# Nanobody variants against a Celeribacter DUF6455 protein

Target, a DUF6455 domain-containing protein from Celeribacter: MTKFGTFDTHAGLVERMASALGADLEEARQRGDGPTEEEARARVYRCISCTEPELCVKFLDAMRETGVPARAAPPYCRNKTDLERLASG

Starting nanobody: QLQLVESGGGLVQAGGSLRLSCTASGRADAMGWFRQGPGKEREFVALIELSNGITYYADSVKGRFTISRDNAKNTLYLQMNSLKSEDTAVYYCAAQTFGSSFYEYQEYWGKGTRVTVSS

The two are predicted to dock like this:
């Protein structure tokens, strides 16, 4: 069973959500477009504060099955604006 | 090894208030509270980044709970107001320390303090 609330779990969910939107967090960071270490941690803490982690996993699993980037993050995602901005850049 | 000791739990009537405390044995970069209600998975309550003071709250507690820290005492607080029966849980203090990179971190957990909200 996924251990929601841990840093490791939600760091993974943030990366999966970015990928689902068509962004590569590591590539963006290497380009100098990515967040600082502090900003990256804030994304994880925002994700930890999310009230819908089970729906998030279902969404991400569905996107992996299709292989097509999502047009938008789900409305409950605490990183929606941030990650959609990154994916469009 | 960072050690975390919670206190302040107890029995309180719905609508009441409690203040939880967590004393850390050393420095942490972030500290927070999680809870586990009867028959439920552990869930996030609140967290504070200690370097910048930024706080995060679960929607279910926003406006009712306040996380804060007394830097001089190395103590984290959770002020819980307007308590509801659904706030009944064991409350765990958690802390994180970070190394020189994003991927270097450790998580530490307290043993928990029980909060019971009766109607």
């Amino acid at each position: 069973m996924t251990k929601f609330g841990t840093f490791d779990t939600h760091a993974g969910l943030v990366e999966r959500m970015a990928s689902a939107l068509g962004a590569d967090l590591e590539e963006a960071r290497q380009r100098g477009d990515g967040p600082t270490e502090e900003e990256a941690r804030a994304r994880v803490y925002r994700c930890i504060s999310c009230t819908e982690p089970e729906l998030c996993v279902k969404f991400l699993d569905a996107m992996r099955e299709t292989g097509v980037p999502a047009r938008a993050a789900p409305p409950y995602c605490r990183n929606k604006t941030d990650l959609e901005r990154l994916a469009s850049g | 090894q960072l050690q975390l000791v919670e206190s302040g739990g107890g029995l309180v009537q719905a609508g009441g208030s409690l203040r939880l405390s967590c004393t850390a044995s050393g420095r942490a970069d972030a500290m927070g509270w999680f809870r586990q209600g009867p028959g439920k998975e552990r869930e996030f309550v609140a967290l504070i980044e200690l370097s910048n003071g930024i706080t995060y709250y679960a929607d279910s507690v926003k406006g009712r709970f306040t996380i804060s820290r007394d830097n001089a005492k190395n103590t984290l607080y959770l002020q819980m107001n307007s308590l509801k029966s659904e706030d009944t849980a064991v409350y765990y203090c958690a802390a994180q320390t970070f190394g020189s990179s994003f991927y270097e971190y450790q998580e530490y957990w307290g043993k928990g303090t029980r909060v019971t909200v009766s109607s």

The site was mostly helical, taking in target Phe7, Asp8 and much of the stretch from Glu37 to Ser49, with loop residues such as Gly5, Thr6 and Arg78 alongside. Numbering runs sequentially along each chain and follows no antibody scheme. All structures and binding effects here were predicted by computation, and none was measured.

In the starting complex, target Phe7 was contacted by binder Gln96, Phe98, Phe102, Tyr105 and Glu107. Target Tyr45 met binder Ala30, Leu47, Glu49, Tyr56, Gln96 and Phe98. Each design was built on, and compared with, the best sequence up to that point, called the parent sequence.

## S101D+F102Y+Y103D

Predicted affinity fell sharply with S101D+F102Y+Y103D. Binder Phe102 had lain against target Phe7, Ala40, Arg41 and Val44, while its neighbors only grazed the surface. The variant could not be placed reliably. A hydroxyl may have suited that largely nonpolar patch poorly, or the new aspartates may have been repelled by target Glu37 and Glu15.

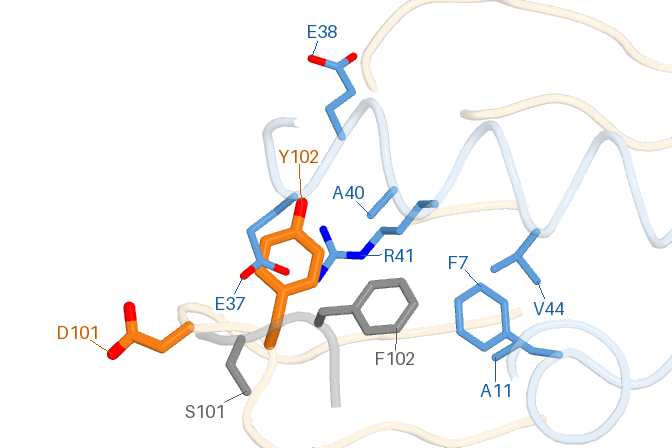
F102Y and S101D overlaid on the parent's pose near target Phe7, Glu37 and Arg41, with old side chains gray, new ones orange and target residues blue. Dashes in these pictures mark polar contacts in a single prediction; the discussion ignores those that don't recur across predictions.

## Y56I+F102D+E107S

Y56I+F102D+E107S came out far behind in the prediction, with no dependable binding geometry. Binder Tyr56 had rested on target Tyr45 and Arg46, and binder Glu107 had hydrogen-bonded to the target's Phe7 backbone. Burying a carboxylate where the Phe102 ring had been would probably be costly, though that edit was not tested alone.

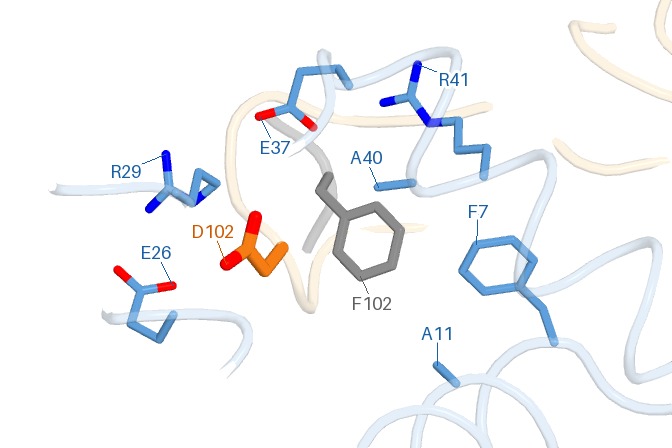
F102D superimposed on the parent's pose, with target Phe7, Glu37, Ala40 and Arg41.

## A30M+E49Y+F102V

A30M+E49Y+F102V was computed to be strongly unfavorable, and its position on the target was uncertain. Binder Ala30 and Glu49 had both touched target Tyr45, so larger replacements may have crowded that ring. Valine at binder position 102 may also have been too short to fill the space left by phenylalanine.

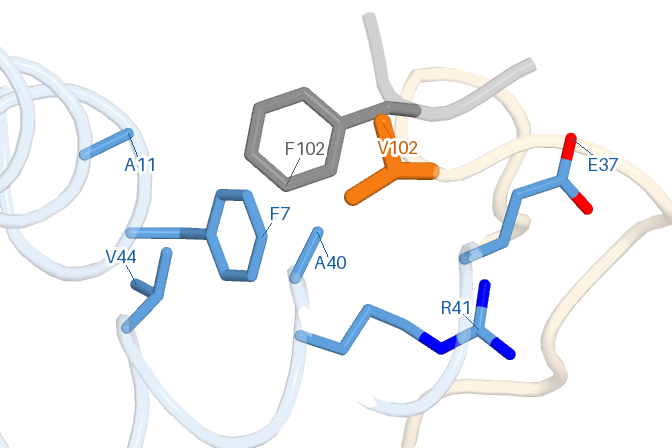
F102V beside target Phe7, Ala40, Arg41 and Val44.

## F98W+E107L

The modelled interaction got much weaker with F98W+E107L, and no trustworthy complex emerged. Binder Phe98 had fitted among target Phe7, Arg41 and Tyr45, where an indole might be too bulky. Leucine at 107 also had no side-chain oxygen to accept a hydrogen bond from the target's Phe7 backbone.

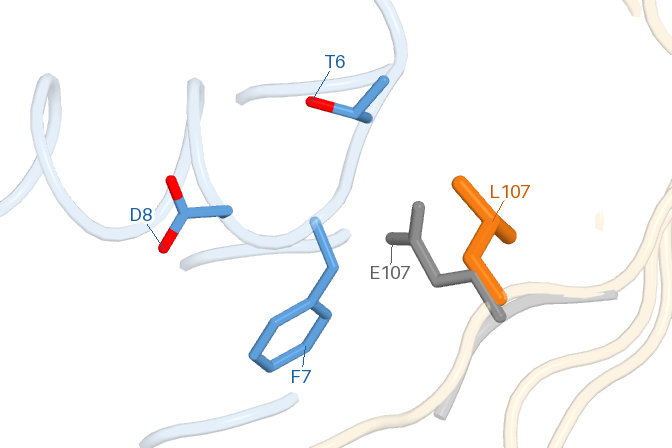
E107L laid onto the parent's pose, next to target Thr6, Phe7 and Asp8.

## Y56D+Y103H

Y56D+Y103H was expected to hurt binding badly. Its contacts could not be read with confidence, but aspartate would lack the broad face that binder Tyr56 had offered target Tyr45 and Arg46. That seemed the likelier cause, since binder Tyr103 had only brushed target Glu15.

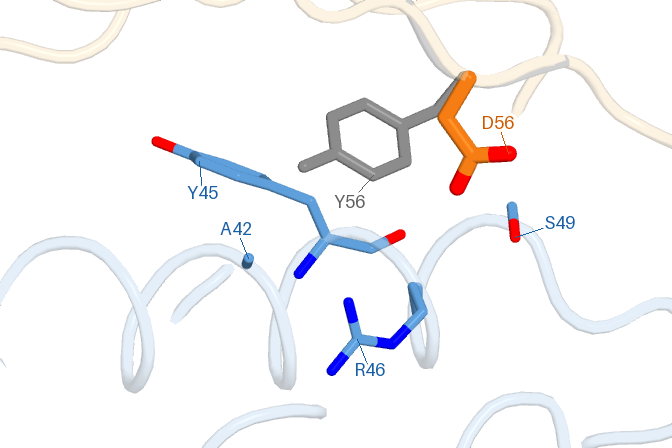
Y56D placed on the parent's pose, with target Tyr45, Arg46 and Ser49.

## S51D+Q96F

Predicted affinity rose with S51D+Q96F, and this design replaced the starting nanobody as the parent sequence. Binder Gln96 had touched target Phe7 and hydrogen-bonded to target Tyr45. Phenylalanine gave up the bond but stayed against Phe7, where contact between rings may have more than compensated.

Binder position 51 made no persistent contact before or after, although an indirect contribution remained possible. Elsewhere, binder Phe34, Glu41 and Arg42 picked up contacts with target Thr6, Lys3 and Met1, respectively.

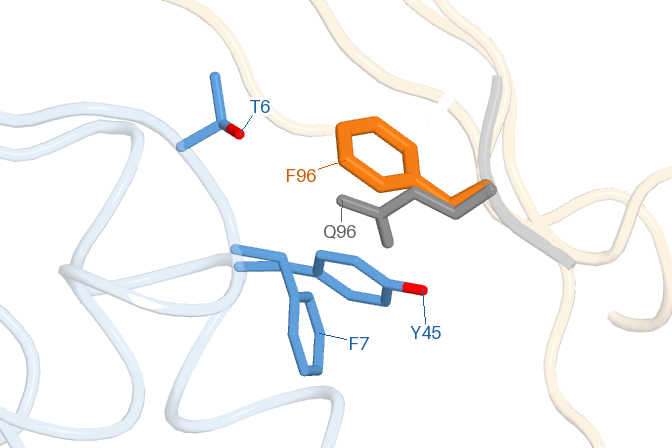
Q96F among target Thr6, Phe7 and Tyr45.

## I54N+F102I+Y105H

I54N+F102I+Y105H came out ahead in the prediction, and all three edits were carried forward. Binder Ile102 still lay against target Phe7, Ala40 and Arg41 and kept the backbone hydrogen bond to Glu37, but lost the ring's packing against Glu37 and Val44. Binder His105, like the tyrosine before it, touched target Phe7, and it hydrogen-bonded to target Asp8, whose backbone the tyrosine had engaged.

Binder position 54 had no lasting contact in either form, and binder Glu41 and Arg42 let go of target Lys3 and Thr2. These changes, mostly losses, did not readily explain the gain.

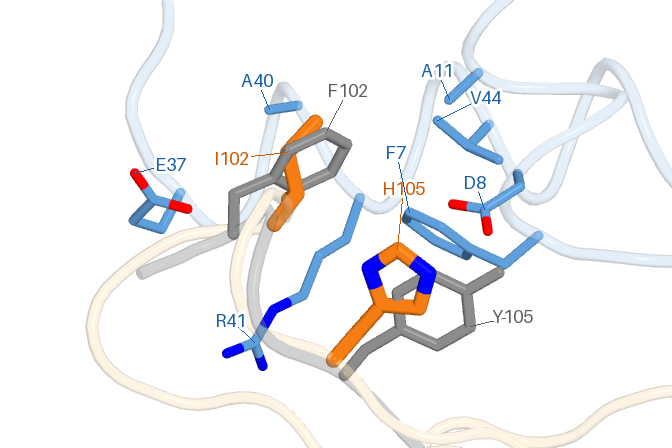
F102I and Y105H with target Phe7, Asp8, Glu37, Arg41 and Val44.

## E49Q+N52D+F98Y

With E49Q+N52D+F98Y, predicted affinity dropped steeply and the binding mode was unresolved. Binder Glu49 and Phe98 had both touched target Tyr45, and an added hydroxyl at 98 may have fitted poorly there. Binder Asn52 had been at the edge of contact with target Glu38, so aspartate could have introduced charge repulsion.

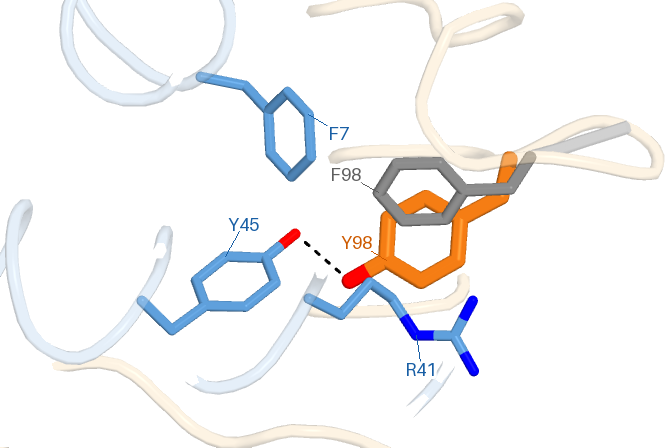
F98Y alongside target Phe7, Arg41 and Tyr45.

## L47Y+N52W+I102L

L47Y+N52W+I102L was computed to be highly unfavorable and gave no convincing complex. It added bulk at binder Leu47, which had met target Tyr45, and at binder Asn52, near target Glu38. Leucine kept position 102 hydrophobic but moved its branch point. Poor shape matching was plausible at any of these sites.

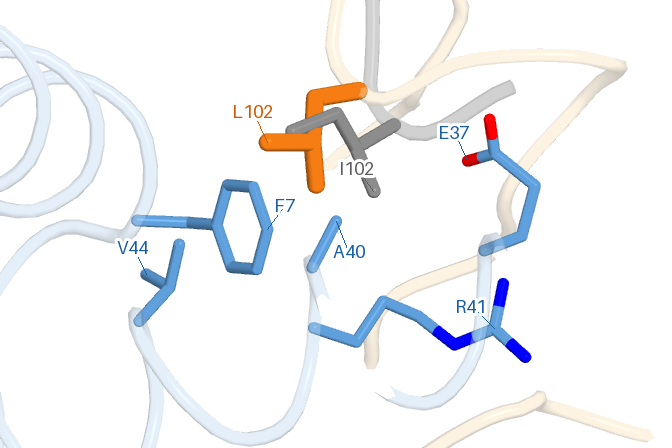
I102L near target Phe7, Ala40 and Arg41.

## S101R+H105F

S101R+H105F made the modelled interaction far weaker and left the nanobody's placement in doubt. Phenylalanine could not reproduce the side-chain hydrogen bond from binder His105 to target Asp8. Binder Ser101 had only skimmed target Glu37, and any attraction between that glutamate and the new arginine was not enough to rescue the design.

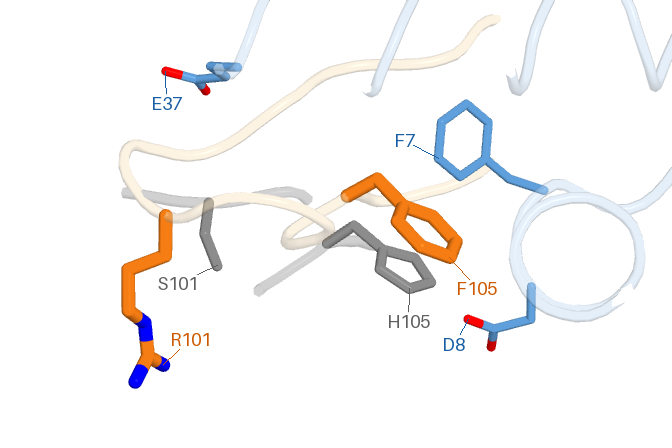
H105F and S101R with target Phe7, Asp8 and Glu37.

## Y103W+H105F

Y103W+H105F finished far behind the parent sequence in the prediction. At binder position 103, a hydrogen bond to target Glu15 gave way to contact with target Ala11. Binder Phe105 lay against target Phe7 and Asp8 without the histidine's hydrogen bond. Both edits thus traded a polar interaction with an acidic residue for nonpolar contact, which may have been a poor exchange.

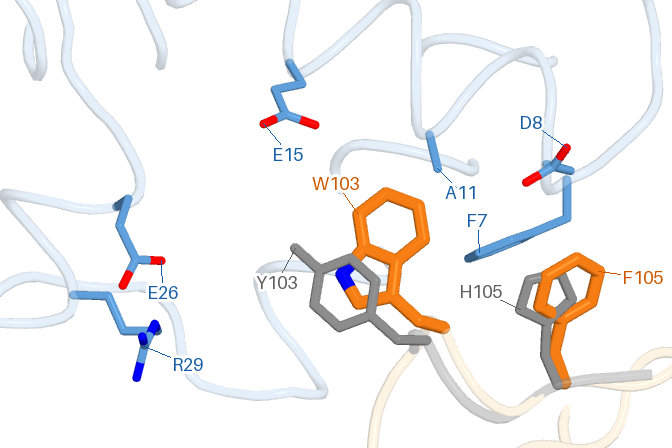
Y103W and H105F near target Phe7, Asp8, Ala11 and Glu15.

## F96Y+I102F+E107T

Predicted affinity rose greatly with F96Y+I102F+E107T, which became the parent sequence. Binder Tyr96 kept a ring against target Phe7, reached target Ile48 and hydrogen-bonded to the target's Gly5 backbone. The restored binder Phe102 regained packing against target Glu37 and Val44.

Binder Thr107 preserved the contact with target Thr6 and the bond to the Phe7 backbone, while giving up glutamate's packing on Phe7 and its bond to the Asp8 backbone. Binder Trp109 now met target Gly5, binder His105 touched target Asp8 without hydrogen bonding, and binder Asp59 lost contact with target Thr51. Fuller packing, the new backbone bond and less negative charge near Asp8 could each have contributed.

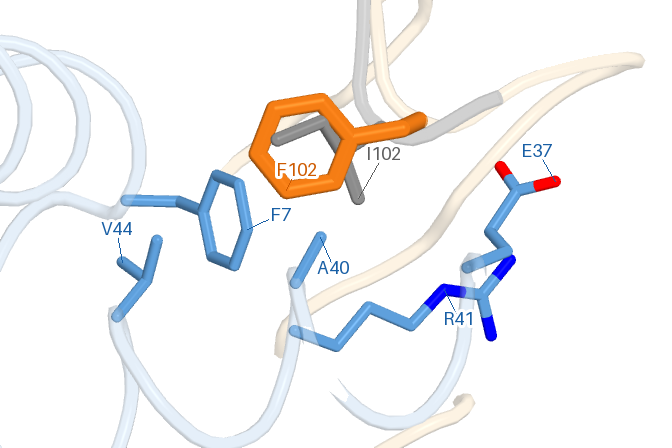
I102F with target Phe7, Glu37, Ala40, Arg41 and Val44.

## D51S+H105Y+T107E

D51S+H105Y+T107E, which restored three starting residues, was expected to hurt binding severely. Binder Tyr105 added a hydrogen bond to target Asp8, binder Glu107 matched the threonine's contacts, and position 51 still had no regular partner. However, binder Tyr96 lost target Ile48 and binder Trp109 lost target Gly5. The larger side chains may have unseated their neighbors, a reminder that an extra hydrogen bond need not improve an interface.

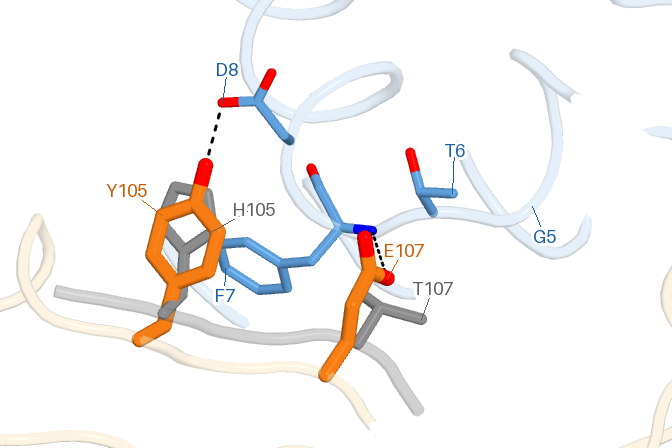
T107E and H105Y beside target Gly5, Thr6, Phe7 and Asp8.

## Y96S+F102V+H105N

The modelled interaction weakened greatly with Y96S+F102V+H105N, and the nanobody adopted a different pose. Binder Ser96 now touched target Phe4 and bonded to its backbone, binder Val102 moved to target Val57, and binder Asn105 only grazed target Lys3 through Gly5. All the replaced rings had contacted target Phe7, suggesting that together they had held the nanobody in register.

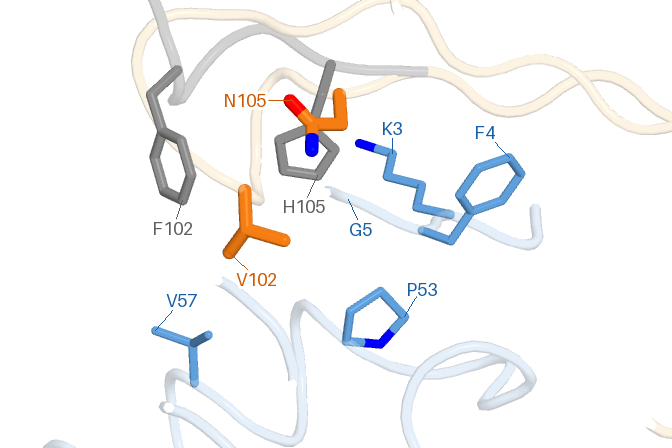
F102V and H105N, with the old binder laid onto the new pose, near target Lys3, Phe4, Gly5 and Val57.

## A30V+S101R+Y103W

A30V+S101R+Y103W was computed to be very unfavorable. Binder Val30 still touched target Tyr45, binder Arg101 made a backbone hydrogen bond to target Arg41, and binder Trp103 found no stable partner. Binder Phe98, Gly99 and Phe102 also gained contacts.

In exchange, binder Phe44, Tyr56 and Tyr96 lost their packing against target Ile48, Tyr45 and Phe7, respectively. Those central hydrophobic contacts were probably worth more than the additions.

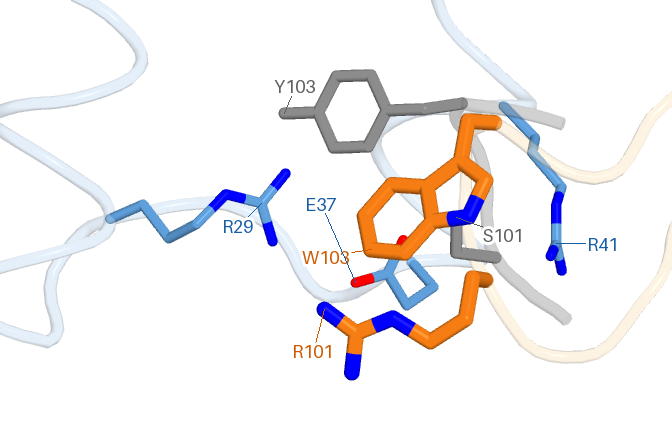
S101R and Y103W with target Arg29, Glu37 and Arg41.

## Y103W+H105W

Predicted affinity fell with Y103W+H105W. The edited binder positions kept their partners, with 103 just reaching target Arg29 and 105 lying on target Phe7 and Asp8. Nearby, binder Tyr96 came away from target Phe7, and binder Phe102 lost both target Val44 and its backbone bond to target Glu37. The indoles may have been accommodated at their neighbors' expense.

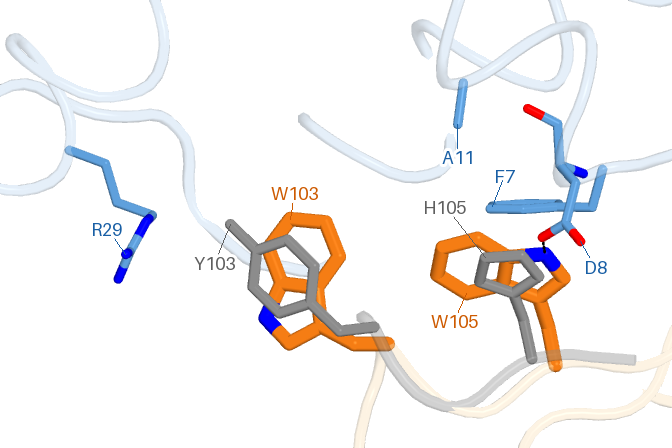
H105W and Y103W beside target Phe7, Asp8, Ala11 and Arg29.

## The final sequence and the target's preferences

The best design was the one produced by F96Y+I102F+E107T. It differed from the starting nanobody by S51D+I54N+Q96Y+Y105H+E107T and came out far ahead of it in the prediction, with a confidently modelled interface.

Final nanobody: QLQLVESGGGLVQAGGSLRLSCTASGRADAMGWFRQGPGKEREFVALIELDNGNTYYADSVKGRFTISRDNAKNTLYLQMNSLKSEDTAVYYCAAYTFGSSFYEHQTYWGKGTRVTVSS

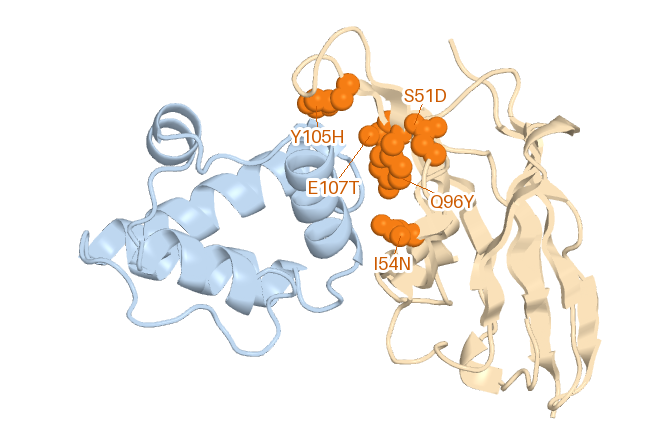
The whole final complex, with the target pale blue, the binder pale orange and side chains that differ from the start as orange spheres.

The predictions favored a cluster of binder rings around target Phe7: Tyr96, which also bonded to the target's Gly5 backbone, Phe98, Phe102 and the compact His105. Position 102 appeared to need a sizeable nonpolar side chain. Isoleucine featured in an improved design, but phenylalanine covered more of the helix. At binder position 107, the small, polar threonine was enough to hydrogen-bond to the target backbone.

Around that cluster, binder Ala30, Leu47, Glu49 and Tyr56 enclosed target Tyr45, and binder Phe44 covered target Ile48 and Ser49. Binder Asp29 and Asp59 formed salt bridges with target Arg41 and Arg78, respectively.

The predictions disfavored designs with valine, leucine, aspartate or tyrosine at binder position 102, a charge at 101, tryptophan at 103, extra bulk at 30, 47 or 98, or a replacement for Tyr56 or His105. Because every edit came with others, these preferences were inferred from combinations. Overall, the predictions favored close aromatic packing around target Phe7 and Tyr45, with hydrogen bonds that left that packing intact.